Biochemist: The target is a bacterial mRNA interferase: MVSRGDVWWAALPDPVASEPAYERPVVIIQSDTFNRSRIQTVIVVALTSNLRLAEAPGNVRLSAKKTRLPKDSVANVSQIVTLDKAFLTDRCGRLDTATMLRIDDGVRLVLSL

The starting binder is an antibody Fv: VH: QVQLQESGPGLVKPSETLSLTCTVSGFDISKSLLHWVRQAPGKGLEWLGVILAGGVAYYNTPFTSRLTISVDTSKNQFSLKLSSVTAADTAVYYCARSRHAAFDHWGQGTLVTVSS VL: EIVLTQSPDFQSVTPKEKVTITCRASQSVEDYLHWYQQKPDQSPKLLIKHADVLVSGIPSRFSGSGSGTDFTLTINSLEAEDAATYYCQQSYSSPITFGQGTKLEIK

Predicted complex (target, then binder):
């Protein structure tokens, strides 16, 4: 079962090439009402190990402890991706509510909501 | 315990199709990224392609017209077919699983020789 | 595609010495750079993932460093069993590519 705030490894499209990339960590931002439905897709925000991107407006730095990833990362809120749920490969952890609120604020900023 | 094992003919004639099977155990094949990698004798490693859950495969550019990777989850197997082979396709062929973007488990490899 | 260039191609090394192998990527791979050891007639074995994360069961004399384009594998006190060919590999962008290999021999 996929839940909002989960951190997963997922097969993502390569942002530079037209071919699919391989695994990247993501945070699930899709609501649990949709996650529990018959929809086969999930909406995520990509995580990057490029910590300089924490300086970008709306991005959120995440500690390795919070994500259960081996290193600190950044939620890159401008990289919103819709994936087939089958492309989620390994669940690492789940972010707390306060962290998800910061990611939500970043997504609102990027999308002008 | 995670295991991968390649099987198939060790000799293939030029212009024919090279066909290999990788049998896996110790993990859920349907939720795994599974790869084929080859190594010509005395040479380095060359990635051929990957198959994802749901049967979607992606191939290295030189092989897109000749290579098919498929999976049979009921048999815990995934396979490689490489058509129109030449002597340049002589190599040790490995199957491998990736996890968190690294190849954490490999088969033992099987040598395939393309010769008349 | 991203080309990985290793240095040196070959090195003959005395036991207990420090060995350094470098890998340079033609463009940034962030930390999606992994190191493998391959002994003769064996399959590759993952040593280091994501530039600097030591894989469980690998001796602590192995370490990795770097990010972006420049990466290093270090063996701090070489043992005889470390004679092998070492490969770097990137998984940042398709296609997945490997370095050309570095062969270590024992003097």
């Amino acid at each position: 079962m996929v839940s909002r705030g989960d951190v997963w490894w997922a097969a993502l499209p390569d942002p530079v090439a037209s071919e699919p990339a391989y695994e990247r960590p993501v945070v699930i931002i899709q609501s649990d009402t949709f996650n529990r439905s018959r929809i086969q897709t999930v909406i995520v925000v990509a995580l990057t190990s490029n910590l300089r991107l924490a300086e970008a407006p709306g991005n959120v730095r995440l500690s390795a402890k919070k994500t259960r990833l081996p290193k600190d990362s950044v939620a890159n809120v401008s990289q919103i991706v819709t994936l087939d749920k089958a492309f989620l490969t390994d669940r690492c952890g789940r972010l707390d509510t306060a962290t998800m609120l910061r990611i939500d604020d970043g997504v609102r900023l990027v999308l002008s909501l | 315990q995670v295991q991968l094992q390649e099987s198939g003919p060790g000799l293939v004639k030029p212009s024919e199709t090279l066909s290999l099977t990788c049998t896996v155990s110790g993990f859920d094949i349907s939720k795994s990224l599974l790869h084929w990698v080859r190594q010509a004798p005395g040479k380095g490693l060359e990635w051929l392609g990957v198959i994802l859950a749901g049967g979607v495969a992606y191939y290295n550019t030189p092989f897109t017209s000749r290579l098919t990777i498929s999976v049979d989850t009921s048999k815990n197997q995934f396979s490689l077919k490489l058509s129109s082979v030449t002597a340049a396709d002589t190599a040790v062929y490995y199957c491998a699983r990736s996890r968190h973007a690294a190849f954490d488990h490999w088969g033992q490899g099987t040598l395939v020789t393309v010769s008349s | 595609e991203i080309v990985l260039t290793q240095s040196p191609d070959f090195q003959s090394v005395t036991p207990k010495e420090k060995v350094t192998i470098t890998c340079r990527a033609s463009q940034s791979v962030e930390d999606y750079l992994h190191w493998y050891q391959q002994k003769p007639d064996q399959s590759p074995k993952l040593l280091i993932k994501h530039a600097d994360v030591l894989v469980s069961g690998i001796p602590s004399r192995f370490s990795g460093s770097g990010s972006g384009t420049d990466f290093t594998l270090t063996i701090n006190s070489l043992e005889a069993e470390d004679a092998a060919t070492y490969y770097c590999q990137q998984s940042y962008s398709s296609p997945i590519t490997f370095g050309q290999g570095t062969k270590l021999e024992i003097k």

Where do they meet?

Structural biologist: Around the target's Glu19 to Tyr22 loop and strand residues Trp9, Glu23, Arg24 and Asp90, extending to Phe87 and Lys71. Every structure and outcome here is a model's prediction, with no laboratory measurement behind it. HC and LC mark the antibody's heavy and light chains, each numbered sequentially; unmarked residues are the target's.

Biochemist: With the start as our reference, what do HC Arg99Tyr and LC Ser91Asp do?

Structural biologist: That variant is expected to be a weaker binder. HC Tyr99 hydrogen-bonds to Asp90 but cannot reproduce the arginine's salt bridge, while LC position 91 stays peripheral. The lost charge pairing may matter, though neither change is isolated.

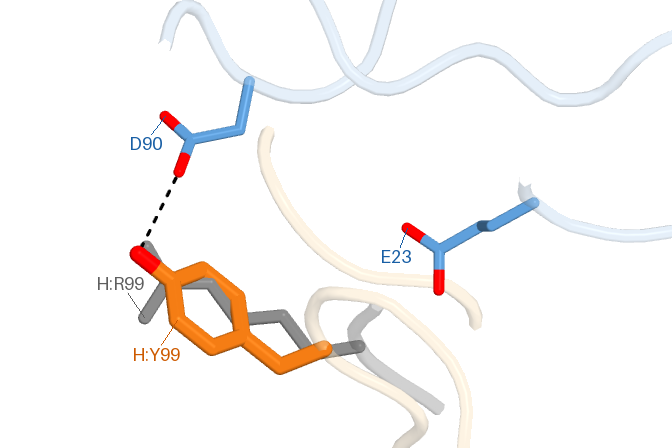
HC Arg99Tyr near Glu23 and Asp90, with the old side chain gray, the new orange and target residues blue. Each close-up shows one of several predicted models, with close polar atoms joined by dashes; the text goes by what most predictions agree on, which may be fewer bonds.

Biochemist: And HC Arg99Asn with LC His50Glu and LC Gln90Ile?

Structural biologist: Far less likely to bind, by the model, and no reliable complex emerges. The Asp90 salt bridge needs the lost positive charge, and LC His50 had a backbone hydrogen bond to Lys71, but the blame can't be divided.

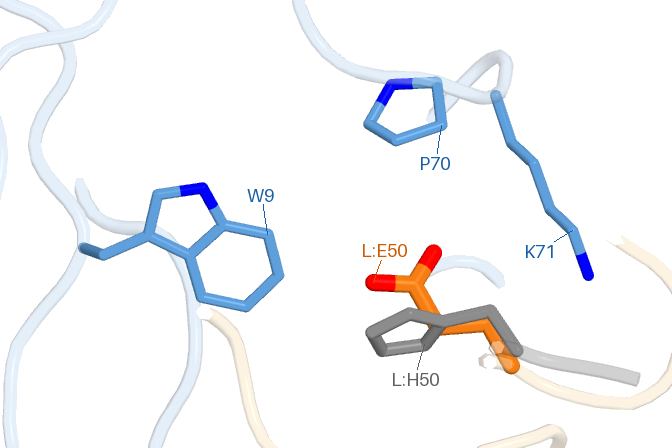
LC His50Glu with Trp9, Pro70 and Lys71.

Biochemist: What about HC His100Leu?

Structural biologist: A weaker binder is expected. Leucine still rests against Trp9 but loses the histidine's hydrogen bonds to Asp90 and Glu23, suggesting that this spot needs polarity as well as packing.

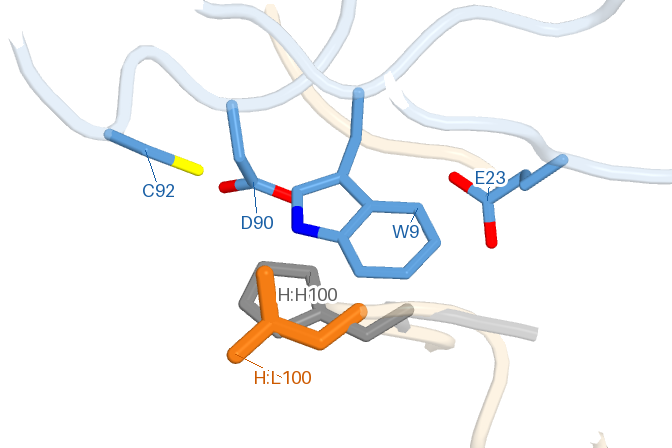
HC His100Leu with Trp9, Glu23 and Asp90.

Biochemist: HC Tyr58Leu?

Structural biologist: About as likely to bind, by the model, so the reference stays. Tyrosine lies against Pro20 and leucine only grazes it, so that contact seems to contribute little.

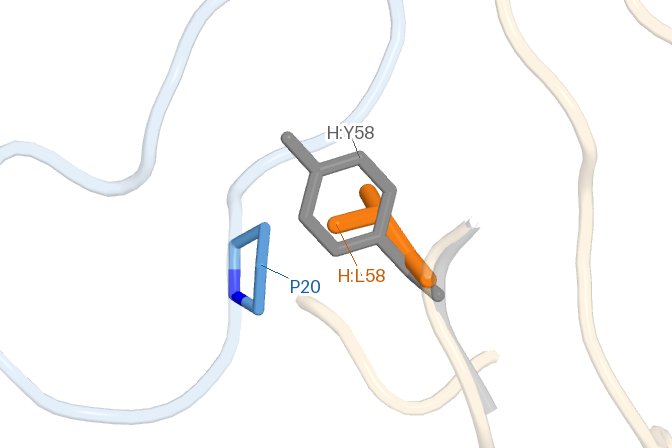
HC Tyr58Leu beside Pro20.

Biochemist: How does the round combining HC Ala101Val, LC Tyr32Arg and LC Ser91Tyr fare?

Structural biologist: It is expected to give a much weaker binder. The antibody shifts, and HC Val101 loses the backbone hydrogen bond to Glu23. LC Arg32 trades packing against Arg24 for a Glu19 salt bridge, while LC Tyr91 hardly reaches the target. The new contacts apparently don't cover the losses.

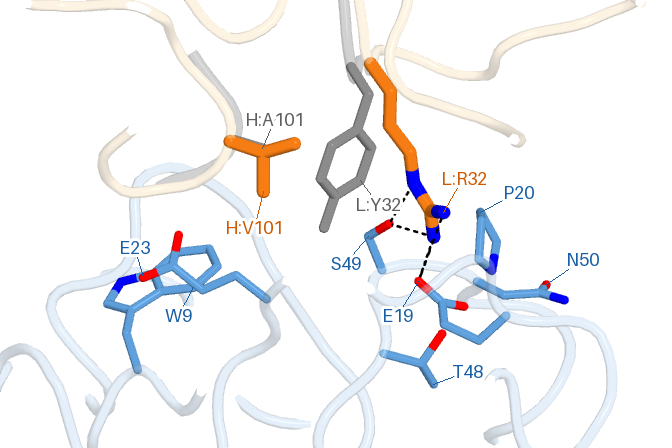
LC Tyr32Arg and HC Ala101Val near Glu19, Glu23 and Ser49, with the old binder overlaid on the new pose.

Biochemist: And HC Ala101Phe alone?

Structural biologist: By the model, binding is far less likely, with no dependable placement. Alanine sits close enough for a backbone hydrogen bond to Glu23, probably leaving no room for a ring.

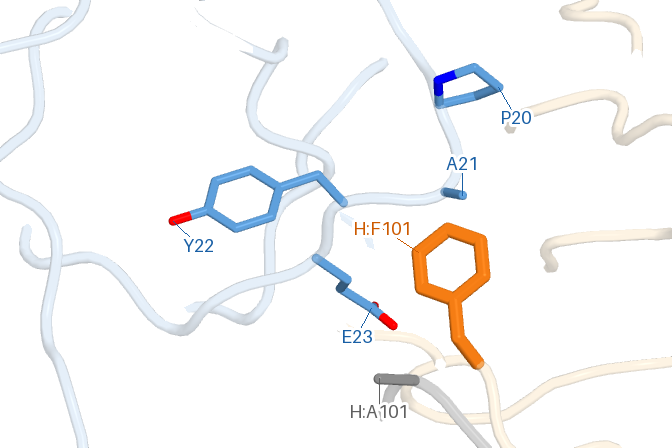
HC Ala101Phe beside Pro20 through Glu23.

Biochemist: HC Leu33Ile with LC Tyr32Asp?

Structural biologist: Expect a weaker binder. HC Ile33 keeps the contacts with Glu23 and Thr89. LC Asp32 replaces aromatic packing against Arg24 with a salt bridge, but LC Tyr92 loses its backbone hydrogen bond to that arginine. Matching charges seems insufficient here.

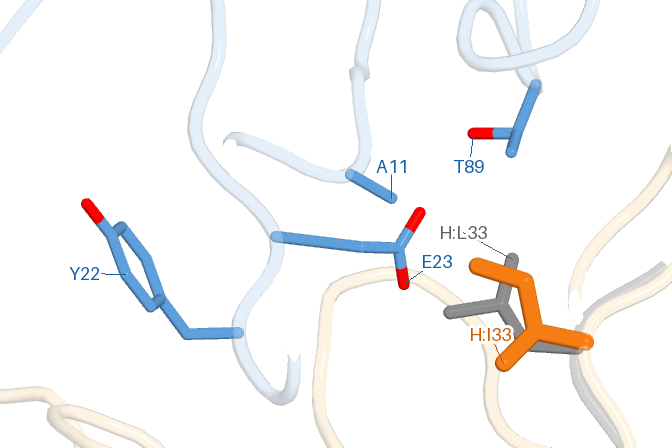
HC Leu33Ile with Glu23 and Thr89.

Biochemist: What does HC His100Tyr do?

Structural biologist: It makes binding far less likely, by the model, which finds no trustworthy arrangement. Histidine, compact and polar, plausibly fits between Trp9 and Asp90 as neither leucine nor the longer tyrosine can.

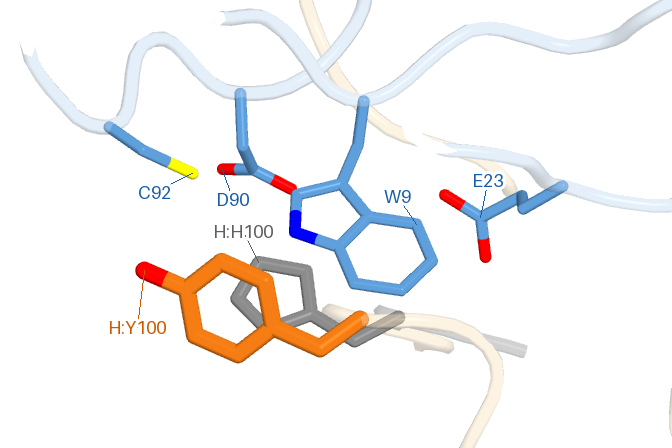
HC His100Tyr with Trp9, Glu23 and Asp90.

Biochemist: HC Gly55Ser?

Structural biologist: This is expected to be a stronger binder and becomes the reference. Glycine had no consistent contact, whereas serine touches Pro20. Nearby, HC Val56 gains Glu19 and HC Tyr58 moves from Pro20 to Asp14. Broader contact with this loop may outweigh HC His100 losing its bond to Glu23.

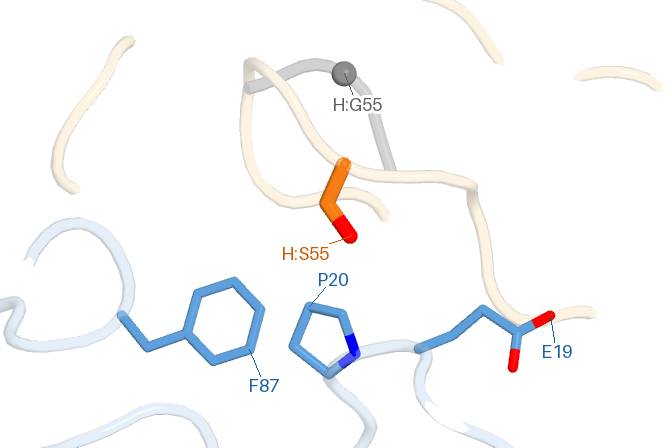
HC Gly55Ser with Glu19, Pro20 and Phe87.

Biochemist: From there, HC Leu52Tyr?

Structural biologist: Less likely to bind, by the model. Tyrosine keeps Pro20 and Phe87, adds Ala86 and Thr89, and hydrogen-bonds to the Ala86 backbone. Other contacts come and go, without clearly explaining the decline.

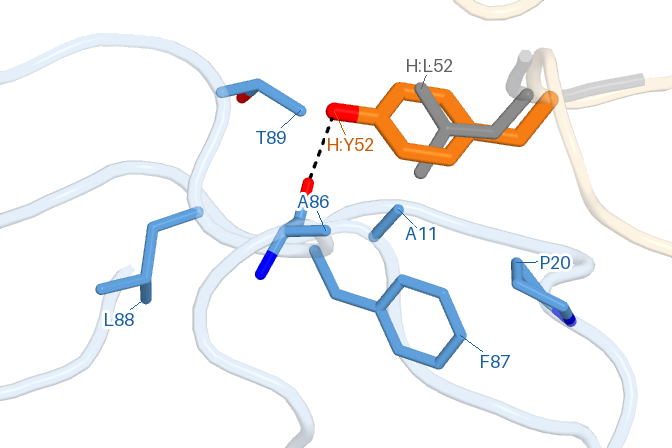
HC Leu52Tyr with Pro20, Ala86, Phe87 and Thr89.

Biochemist: And HC Ala53Pro?

Structural biologist: An equally strong binder is expected, roughly, so it isn't kept. Proline reaches Ala11 and Phe87, where alanine had no lasting contact. The antibody repositions, gaining packing around Tyr22 but losing it at Pro20, perhaps an even trade.

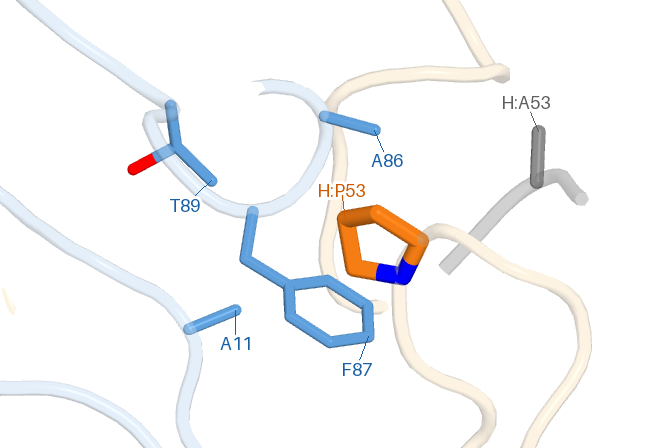
HC Ala53Pro with Ala11 and Phe87.

Biochemist: What of HC Leu33Ser, HC Tyr58Met and LC Tyr32Leu?

Structural biologist: Together they are expected to make a much weaker binder. HC Ser33 gives up leucine's packing against Ala11 and Glu23, LC Leu32 keeps Trp9 but loses Arg24, and HC Met58 moves onto Pro20 as the pose shifts. Smaller side chains may leave the interface underfilled.

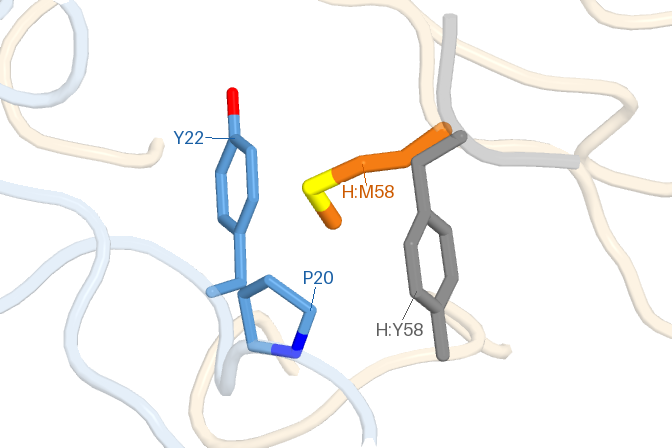
HC Tyr58Met near Pro20 and Tyr22, with the old binder overlaid on the new pose.

Biochemist: HC Tyr58Lys, HC Ser98His and LC His50Glu?

Structural biologist: Binding becomes far less likely, by the model. The original residues contact the Glu19 loop, Glu23 and Lys71, respectively; the variant has no credible pose. Both rounds containing LC His50Glu end this way, which is suggestive but doesn't isolate it.

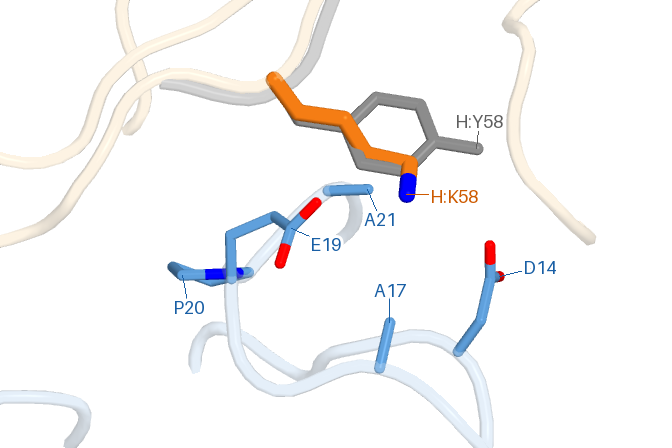
HC Tyr58Lys with Asp14, Glu19 and Ala21.

Biochemist: What about HC Ala53Pro with LC Val53Ile?

Structural biologist: More likely to bind, by the model, so both enter the reference. LC Ile53 packs against Pro70 and Lys71, which the shorter valine only brushed. HC Pro53 meets Phe87, and the shifted pose restores HC His100's bond to Glu23, although HC Ser55 leaves Pro20. Since proline alone made little difference, isoleucine probably helps, by itself or in partnership.

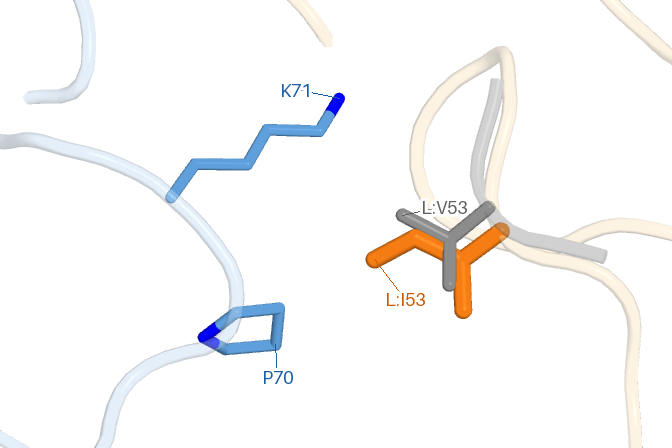
LC Val53Ile with Pro70 and Lys71.

Biochemist: LC Tyr32Ile with LC Tyr92Leu?

Structural biologist: The expectation is a weaker binder. Both tyrosines lie against Pro20 in the reference, and LC Tyr92 also hydrogen-bonds to Glu19 and Ala21. Their replacements scarcely contact the target, suggesting that this loop suits broad aromatic surfaces.

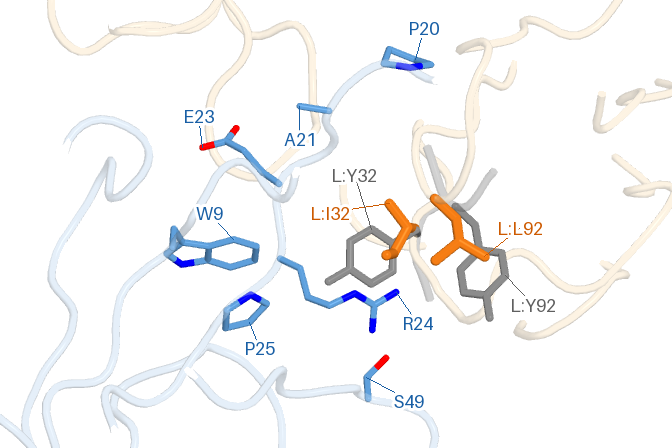
LC Tyr92Leu and LC Tyr32Ile with Pro20, Ala21 and Arg24.

Biochemist: HC Val50Ala and HC Ala101Gly?

Structural biologist: That design is much less likely to bind, by the model. The pose shifts, and both HC Ala50 and LC Ile96 lose Tyr22. HC Gly101 keeps the backbone bond to Glu23, so lost packing or added flexibility could be responsible.

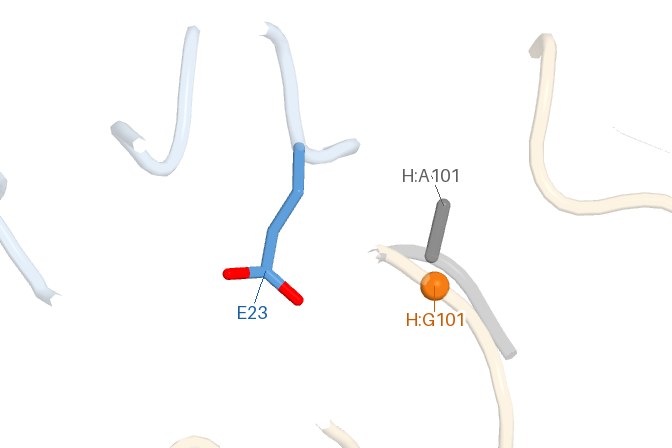
HC Ala101Gly beside Glu23.

Biochemist: LC Tyr92Trp?

Structural biologist: Expected binding is about unchanged, and the reference stands. Tryptophan preserves the contacts with Glu19, Pro20 and Ala21, consistent with either hydrogen-bonding aromatic serving here.

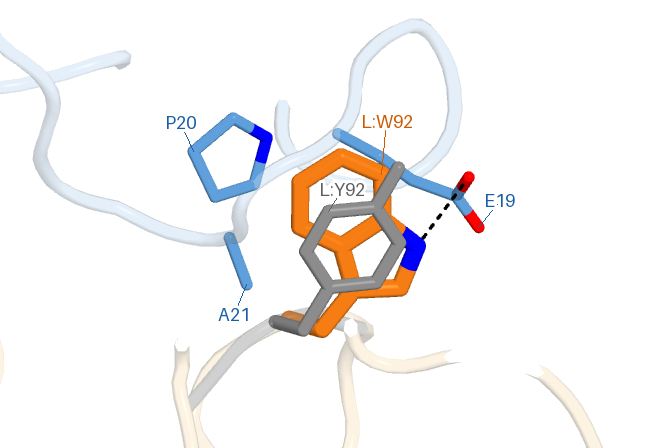
LC Tyr92Trp with Glu19, Pro20 and Ala21.

Biochemist: And HC Leu33Val, HC Gly54Leu and HC Tyr58Asn?

Structural biologist: A stronger binder is expected, and all three are kept. HC Leu54 covers Asp84, Ala86 and Phe87, where glycine merely skimmed Phe87. HC Asn58 gives up Pro13 and Pro15 but hydrogen-bonds to Tyr22, while HC Val33 retains Glu23. The added hydrophobic packing is a plausible cause, though no change is tested separately.

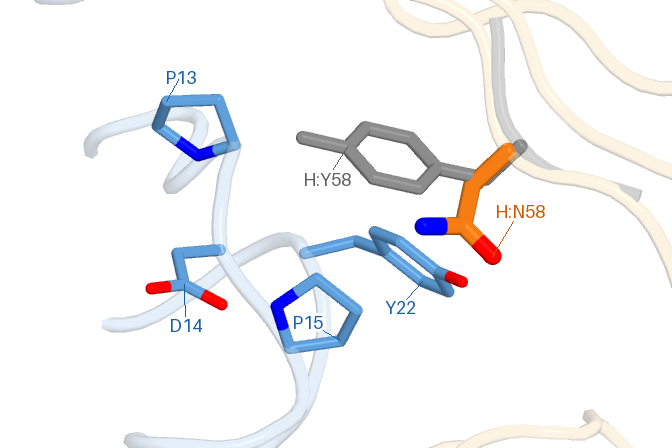
HC Tyr58Asn with Pro13, Pro15 and Tyr22.

Biochemist: Which design ranks highest overall?

Structural biologist: That one, expected to be a far stronger binder than the start. It carries HC Leu33Val, HC Ala53Pro, HC Gly54Leu, HC Gly55Ser, HC Tyr58Asn and LC Val53Ile: VH: QVQLQESGPGLVKPSETLSLTCTVSGFDISKSVLHWVRQAPGKGLEWLGVILPLSVANYNTPFTSRLTISVDTSKNQFSLKLSSVTAADTAVYYCARSRHAAFDHWGQGTLVTVSS VL: EIVLTQSPDFQSVTPKEKVTITCRASQSVEDYLHWYQQKPDQSPKLLIKHADILVSGIPSRFSGSGSGTDFTLTINSLEAEDAATYYCQQSYSSPITFGQGTKLEIK

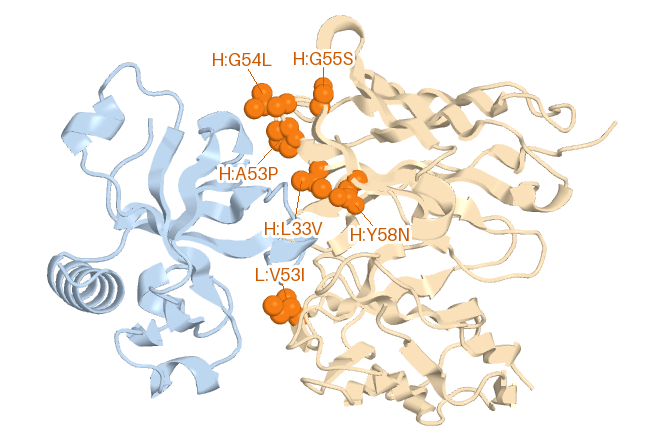
The final complex, target pale blue and binder pale orange, with side chains differing from the start as orange spheres.

Biochemist: So what does this target want from a binder?

Structural biologist: The predictions favor a closely fitted polar center: HC Arg99 pairing with Asp90, HC His100 between Trp9 and Asp90, and small HC Ala101 beside Glu23. Around it they favor hydrophobic side chains, with HC Val50 on Tyr22, HC Pro53 and HC Leu54 on Phe87, and LC Ile53 against Pro70 and Lys71. Aromatics at LC positions 32 and 92 suit the loop around Pro20. They argue against replacing HC His100, enlarging HC Ala101, or trading aromatic packing at LC position 32 for a salt bridge, though that last warning rests on combined changes.